# Antibody contacts on a staphylococcal YpoC-like protein

This site on the YpoC-like domain-containing protein from Staphylococcus posed a mixed chemical problem. Its helices placed hydrophobic side chains beside acidic ones, while its loops offered basic residues and exposed backbone. An antibody Fv had to accommodate both surfaces.

Target sequence: MIDYKSQFLDLEHQLDALATKRLVGKPPSFELLDDYYHLLISYFKDINHISSIEALDDVHLIIKPFNLEERLTYILQRKHHYMGYQQMKTLKSELIKMHAAYRVRYEDDGAS

Starting Fv: VH: QVQLVQSGAEVKKPGSSVKVSCKASGGSISDYLFSWVRQAPGQGLEYLGWIVPIFSNTKYNEKFKGRVTITADKSTSTAYMELSSLRSEDTAVYYCARGGSTKYSGDYPLAYWGQGTMVTVSS VL: DVVMTQSPLSLPVTLGQPASISCRSSQSLEDRNGNSYLYWFQQRPGQSPRRLIYKNSIRDSGVPDRFSGSGSGTDFTLKISRVEAEDVGVYYCMQDFSEPPTFGQGTKLEIK

A model of the two together, with the target as the first chain:
Amino acid sequence: MIDYKSQFLDLEHQLDALATKRLVGKPPSFELLDDYYHLLISYFKDINHISSIEALDDVHLIIKPFNLEERLTYILQRKHHYMGYQQMKTLKSELIKMHAAYRVRYEDDGAS
Amino acid sequence: QVQLVQSGAEVKKPGSSVKVSCKASGGSISDYLFSWVRQAPGQGLEYLGWIVPIFSNTKYNEKFKGRVTITADKSTSTAYMELSSLRSEDTAVYYCARGGSTKYSGDYPLAYWGQGTMVTVSS
Amino acid sequence: DVVMTQSPLSLPVTLGQPASISCRSSQSLEDRNGNSYLYWFQQRPGQSPRRLIYKNSIRDSGVPDRFSGSGSGTDFTLKISRVEAEDVGVYYCMQDFSEPPTFGQGTKLEIK
Repeated sequence: MIDYKSQFLDLEHQLDALATKRLVGKPPSFELLDDYYHLLISYFKDINHISSIEALDDVHLIIKPFNLEERLTYILQRKHHYMGYQQMKTLKSELIKMHAAYRVRYEDDGAS
Repeated sequence: QVQLVQSGAEVKKPGSSVKVSCKASGGSISDYLFSWVRQAPGQGLEYLGWIVPIFSNTKYNEKFKGRVTITADKSTSTAYMELSSLRSEDTAVYYCARGGSTKYSGDYPLAYWGQGTMVTVSS
Repeated sequence: DVVMTQSPLSLPVTLGQPASISCRSSQSLEDRNGNSYLYWFQQRPGQSPRRLIYKNSIRDSGVPDRFSGSGSGTDFTLKISRVEAEDVGVYYCMQDFSEPPTFGQGTKLEIK
């Protein structure tokens, strides 16, 4: 089991430290931003039990934030920008909240 | 590195349509941004629009929105641009271009360019 | 649309001498965190354009270090510290801050 929350916090701590130096969106941040993106996509796939994010319209998604495809497109275009990082953080937070709500609603009956 | 190989030159009559292909080597095209840019003879560069194939998400320059259609076929690693209702002013070299690698250059547009496709519109 | 204005449009340069190309935009190309959405391209005679610089100042892989980009806000400059014969061609700036992306008119660099 991947500890996604801990890994997001570790990356956010490093990226937010770069942000105070106005370095998010500049070369020192690029590898961390790529790592954040890959963690975000990995988390999204895991909570939906899918292996690929291709053809999302053709897949039943358990956890599907509003305007997901448009937001993922923006992230692909801008993940090496500060605003791309902000969008990734927003999407991560929504996924965590929606997944927690889903688990309370549908998985608390799994005492079997 | 990726290579973008475009379809051959075309001569078209006014009022017809043209569809230019852009085949990418070197793997999946799904999560890259593909753009189309044109250059009339002796002129500068003009952006037409883009697609992100993984989501079939497109954006068009409003000057061409009613006449340009951009698509992609992930199974053949090929992007397409179709321009309809052709006019003599559409005579140009049409380029496809792909965004950069997520590892080093980011997903910034126009990192890799095809060889261009000359489209000549004449009566 | 954002208007990109290049100066000069024709730039004869003696081999081995520096060259400087100005690009001005009709609106700021910086986000609130100082990320610039300004690009430089080179088009050699008979060839497709080649991206030289992205984010105003970051050289693409394989671009010689004699090329540099600088500037901020609405005013940007491409410099070539020592012009070589292979640098002959047309240079374009481009913005990707506002849709649609727009190019400058081009600057033709020639060896005199």

All structures and outcomes here were computed predictions, and real binding may differ. Numbering is sequential along each chain; binder residues are marked VH or VL, and unmarked residues belong to the target. Each round altered the incumbent, the best design up to that point.

## Round 1: VH 57

Aspartate went in place of VH Asn57, which hydrogen-bonded to Thr73 and rested against it from CDR-H2. The change was predicted to weaken binding greatly and was dropped. No reliable pose emerged, but the new negative charge may have been repelled by nearby Glu69 and Glu70.

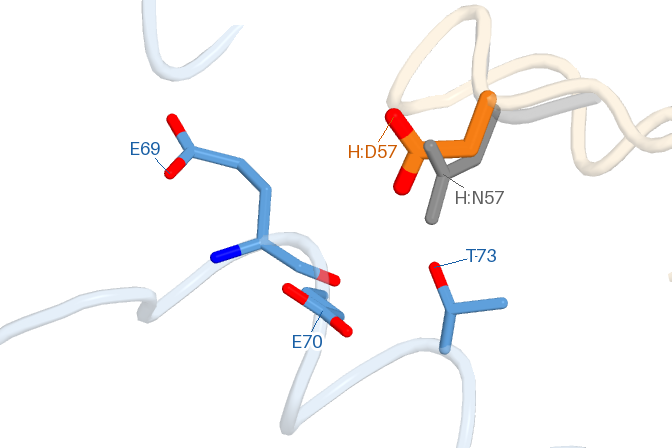
Aspartate (orange) in place of VH Asn57 (gray), overlaid on the earlier pose, with target Glu69, Glu70 and Thr73 in blue. In every panel, a dashed line is a polar contact in that particular model; the discussion ignores those that don't recur across predictions.

## Round 2: VL 33

Tyrosine was tried in place of VL Asn33, a CDR-L1 residue that lay against Tyr82 and hydrogen-bonded through its backbone to Arg22. The variant ranked far worse than the incumbent. Its placement was uncertain; possibly the ring was too bulky for this loop contact.

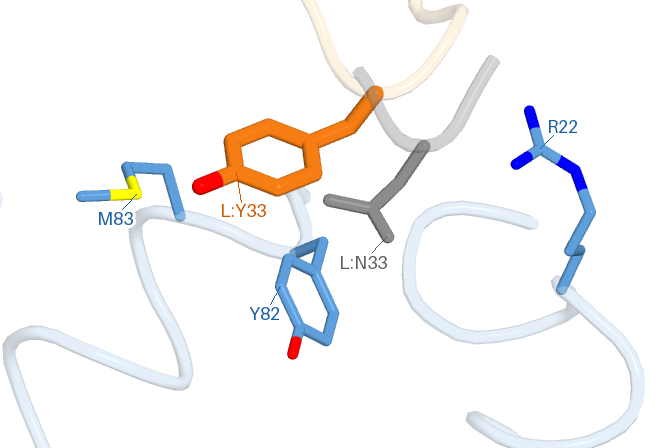
Tyrosine in place of VL Asn33, with Arg22, Tyr82 and Met83.

## Round 3: VH 54 and VL 34

This round combined histidine in place of VH Ile54, which touched Ile53 and Glu54, with glutamine in place of VL Gly34, which grazed Arg22 and Lys26. The pair was predicted to diminish binding and was discarded. The complex could not be modelled with confidence. Either poorer hydrophobic packing or the loss of glycine's flexibility could have been responsible.

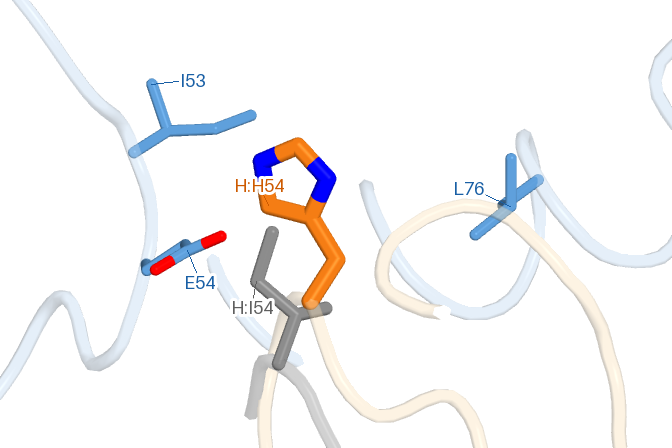
Histidine in place of VH Ile54, with Ile53, Glu54 and Leu76.

## Round 4: VH 52

Isoleucine went in place of VH Val52, which sat against Thr73 from CDR-H2. The design ranked about the same, so valine stayed. The longer side chain also reached Leu76 and Gln77, and CDR-H3 gained hydrogen bonds to His80 and Gly25. CDR-L2, however, lost contacts with Phe30 and His80, perhaps cancelling those gains.

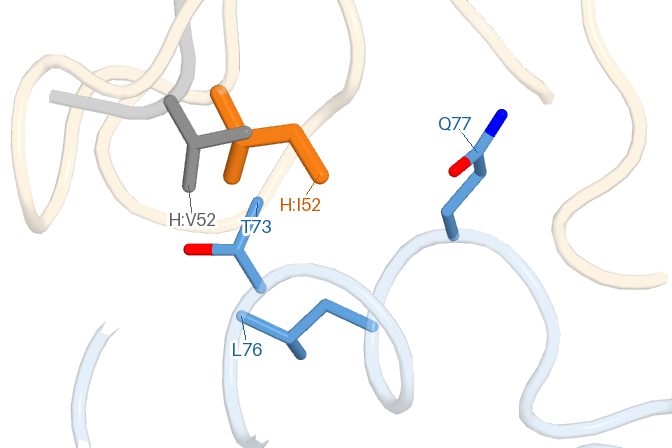
Isoleucine in place of VH Val52, with Thr73, Leu76 and Gln77.

## Round 5: VL 31

Tyrosine was put in place of VL Asp31, which only brushed Met83 from CDR-L1. The result was expected to be a much weaker binder and was set aside. No dependable pose showed why, though the loop may have needed aspartate's small size or its charge.

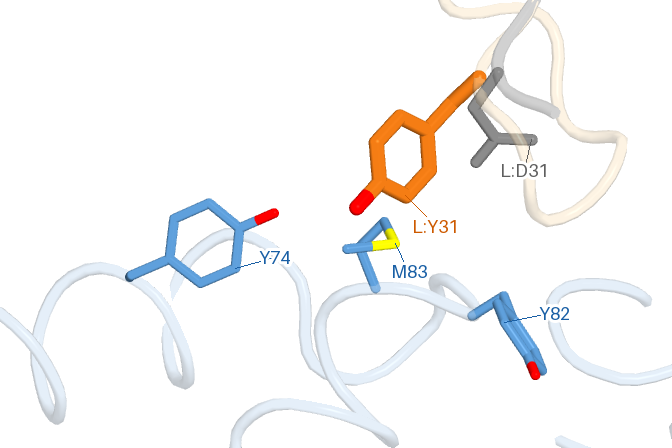
Tyrosine in place of VL Asp31, overlaid on the earlier pose, with Tyr74, Tyr82 and Met83.

## Round 6: VH 57

Alanine went in place of VH Asn57, the hydrogen-bond partner of Thr73. Predicted binding was essentially unchanged, and the incumbent stood. Alanine still touched Thr73 without the bond. That suggested the bond was dispensable, and that aspartate's charge had been the trouble in round 1.

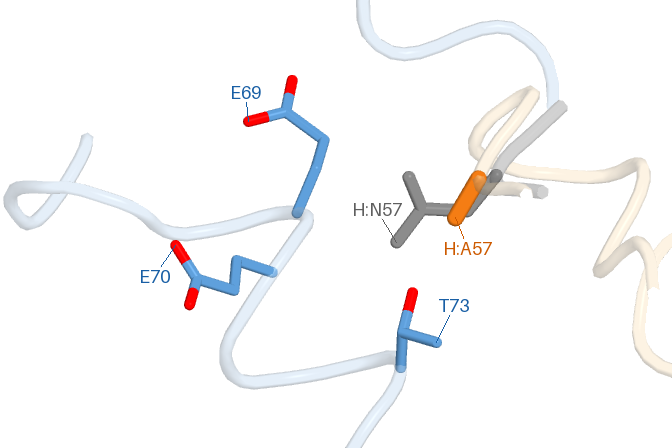
Alanine in place of VH Asn57, with Glu69, Glu70 and Thr73.

## Round 7: VH 102 and VH 106

CDR-H3 received isoleucine in place of VH Thr102 and serine in place of VH Gly106. The old residues made only glancing contact with Lys79 and His80, respectively. The variant ranked far worse and was dropped. It had no well-defined pose. Since so little direct contact was at stake, an altered loop shape was a plausible cause, although neither change was tested alone.

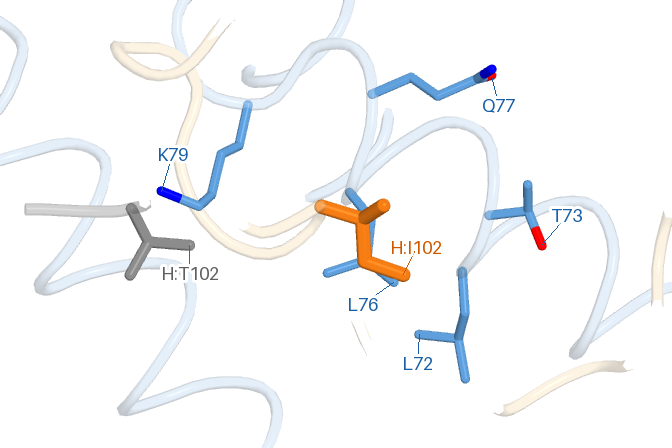
Isoleucine in place of VH Thr102, overlaid on the earlier pose, with Leu76, Gln77 and Lys79.

## Round 8: VH 33

Asparagine was tried in place of VH Leu33, which leaned on Gln77 from CDR-H1. This was predicted to strengthen binding, and the variant became the incumbent. Asparagine hardly reached Gln77, and contacts elsewhere disappeared, including the salt bridge from VH Lys74 to Glu54. The contacts therefore did not explain the gain, though a smaller, polar residue may have been more comfortable beside glutamine.

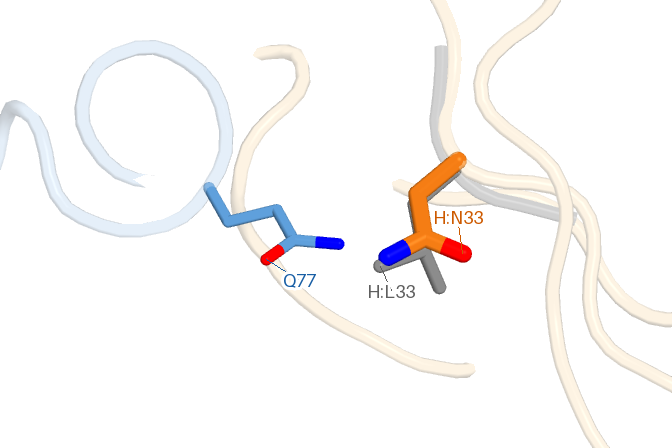
Asparagine in place of VH Leu33, with Gln77.

## Round 9: VH 55 and VL 96

Leucine in place of VH Phe55 accompanied tyrosine in place of VL Asp96. The CDR-H2 phenylalanine covered Ile53, Leu56, Leu72, Thr73 and Leu76, while the CDR-L3 aspartate held Arg78 by a salt bridge and a backbone hydrogen bond. Together they were predicted to diminish binding sharply, and the incumbent remained. No trustworthy pose resulted. Removing the charge partner of Arg78 was a likely cause, but this round could not separate the changes.

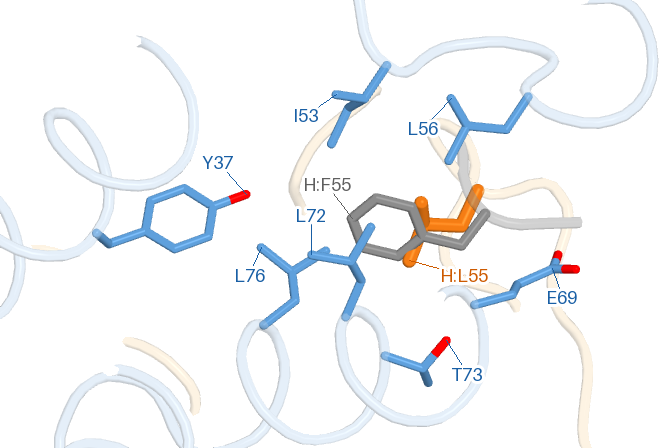
Leucine in place of VH Phe55, with Ile53, Leu56, Leu72, Thr73 and Leu76.

## Round 10: VL 33

Tyrosine again went in place of VL Asn33, which now hydrogen-bonded to the Val24 backbone and touched Tyr82. The design ranked worse and was not kept. Tyrosine preserved the Tyr82 contact but not the bond, and VL Lys55 lost its bond to the His80 backbone. Despite new VH contacts, the bulky ring may have unsettled the fit of VL.

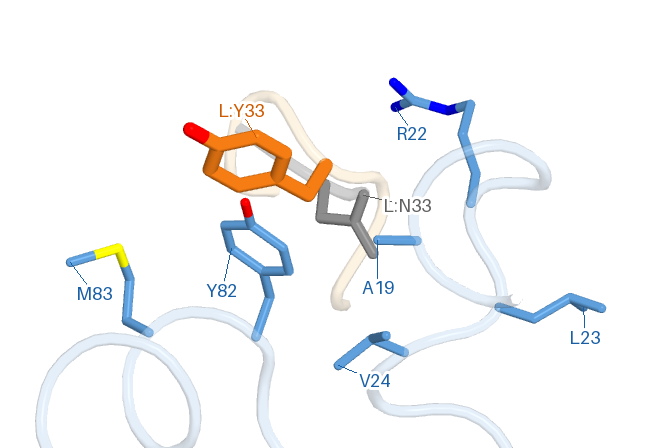
Tyrosine in place of VL Asn33, with Arg22, Val24 and Tyr82.

## Round 11: VL 33 and VL 35

Leucines went in place of VL Asn33 and VL Asn35. Both asparagines hydrogen-bonded to the Val24 backbone; the former also touched Tyr82, while the latter bonded to the Tyr82 backbone and touched Gly25. The variant was expected to be a weaker binder, so both asparagines stayed. VL Leu33 met Tyr82 and VL Leu35 met Gly25 and Lys26, but the hydrogen bonds were gone. Covering backbone polar groups without giving them a partner was probably costly.

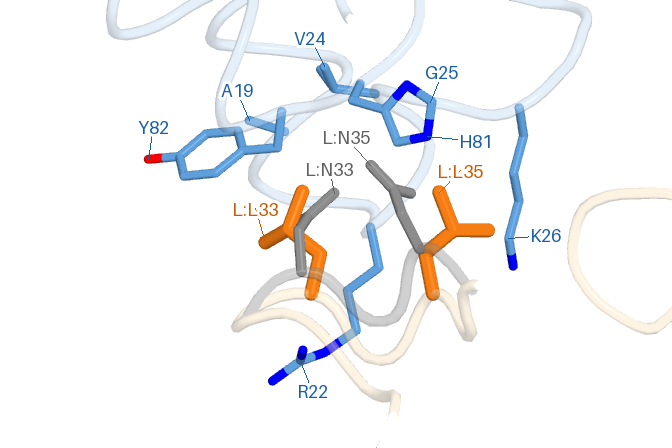
Leucines in place of VL Asn33 and VL Asn35, with Val24, Gly25, Lys26 and Tyr82.

## Round 12: VH 52

Isoleucine in place of VH Val52, still a neighbor of Thr73, was now tried with VH Asn33 present. It was predicted to weaken binding and was dropped. Isoleucine contacted Leu76 instead, VH Phe55 also left Thr73, and VL Asn33 lost its bond to Val24. Given the neutral result in round 4, tolerance for the extra bulk apparently depended on the surrounding residues.

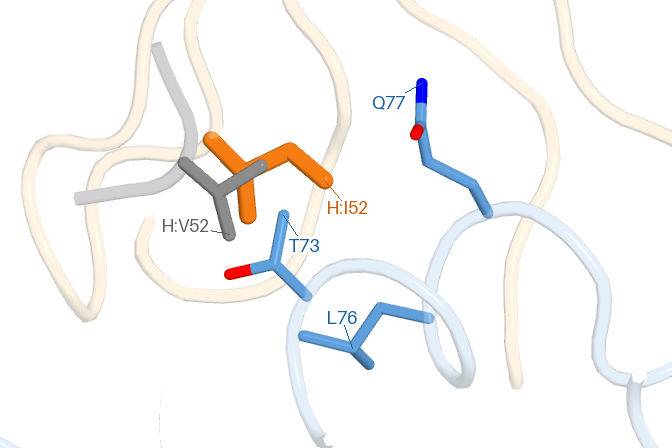
Isoleucine in place of VH Val52, with Thr73, Leu76 and Gln77.

## Round 13: VH 29 and VH 33

CDR-H1 took leucine in place of VH Ile29, which had no consistent target contact, and leucine in place of VH Asn33, which skimmed Gln77. The design ranked far worse and was discarded. Its pose was unresolved. Undoing round 8 probably contributed, but the starting design had docked with VH Leu33, so VH Leu29 may also have disturbed the loop's internal support.

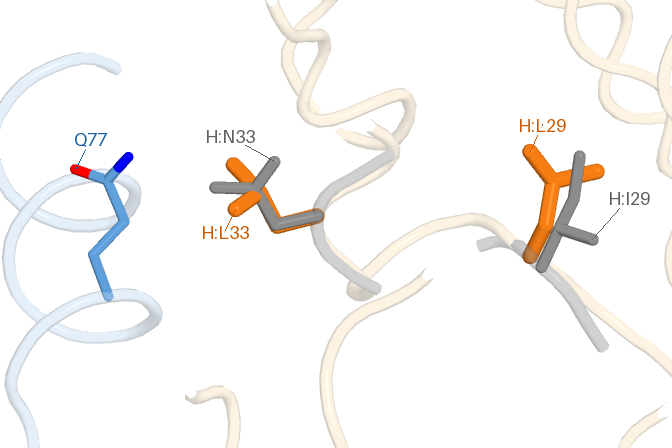
Leucines in place of VH Ile29 and VH Asn33, with Gln77.

## Round 14: VL 55

Asparagine went in place of VL Lys55 in CDR-L2. Lysine lay against Phe30 and hydrogen-bonded to His81 and the backbones of Gly25 and His80. The change was predicted to boost binding and was carried forward. Asparagine kept only the Gly25 bond, while VH contacts shifted toward Glu69, Leu76 and Gln77. Removing a positive charge near Lys26 and the histidines may have outweighed the lost bonds.

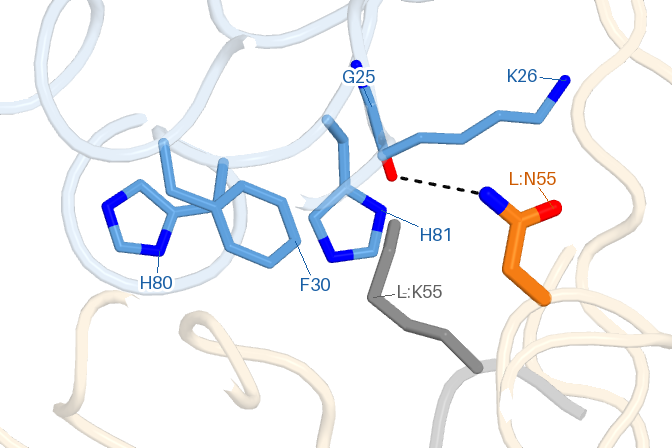
Asparagine in place of VL Lys55, with Gly25, Lys26, Phe30, His80 and His81.

## Round 15: VH 55 and VL 33

Leucine in place of VH Phe55 was paired with glycine in place of VL Asn33. Phenylalanine contacted Ile53, Leu56, Glu69 and Leu72; asparagine touched Arg22 and Tyr82 and bonded to the Ala19 and Val24 backbones. The variant was expected to be a stronger binder and became the incumbent.

Leucine settled against Ile53, Leu72, Thr73 and Leu76, while glycine scarcely met the target. VH Asn33 gained a hydrogen bond to the Leu76 backbone, although VH Asp107 lost its salt bridge to Lys79. Smaller residues may have allowed closer seating, but neither change could be credited alone. Leucine's acceptance here pointed toward VL Tyr96 as the problem in round 9.

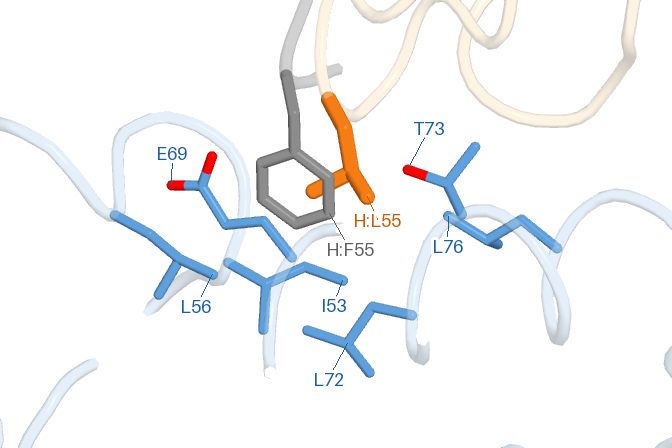
Leucine in place of VH Phe55, with Ile53, Leu56, Glu69, Leu72, Thr73 and Leu76.

## The resulting design and what the predictions favored

The round 15 design was the best overall. It carried VH Asn33, VH Leu55, VL Gly33 and VL Asn55, ranked far better than the start, and had a confidently predicted interface.

Final Fv: VH: QVQLVQSGAEVKKPGSSVKVSCKASGGSISDYNFSWVRQAPGQGLEYLGWIVPILSNTKYNEKFKGRVTITADKSTSTAYMELSSLRSEDTAVYYCARGGSTKYSGDYPLAYWGQGTMVTVSS VL: DVVMTQSPLSLPVTLGQPASISCRSSQSLEDRGGNSYLYWFQQRPGQSPRRLIYNNSIRDSGVPDRFSGSGSGTDFTLKISRVEAEDVGVYYCMQDFSEPPTFGQGTKLEIK

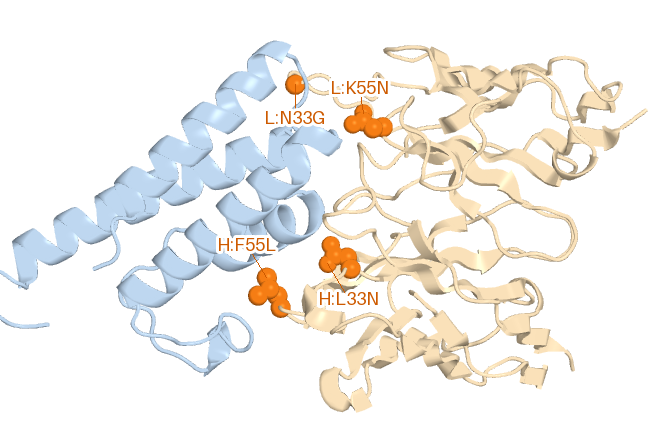
The final complex, with the target pale blue, the binder pale orange and side chains that differ from the start as orange spheres.

On the helical side, the predictions favored hydrophobic coverage: VH Trp50 on Thr73 and Gln77, and aliphatic VH Val52, VH Ile54 and VH Leu55 across the patch formed by Ile53, Leu72 and Leu76. Beside these, asparagine was preferred to leucine at VH 33. Complementary charges paired VL Asp96 with Arg78 and VH Lys74 with Glu54.

Against the target's loops, the predictions favored compact polar side chains that could bond to backbone, with VL Asn35 at Val24 and Tyr82, VL Asn55 at Gly25, and VH Asp107 at Lys79 and His80. The rings of VH Tyr108 and VL Tyr37 lay against His81, and VH Thr102 hydrogen-bonded to Asp34.

The predictions argued against negative charge at VH 57, lysine at VL 55, and bulky residues at VL 31 or VL 33; extra bulk at VH 52 was neutral at best. Less certainly, because those changes came in pairs, they favored preserving VL Asp96, VL Asn35 and the residues likely to shape CDR-H1 and CDR-H3.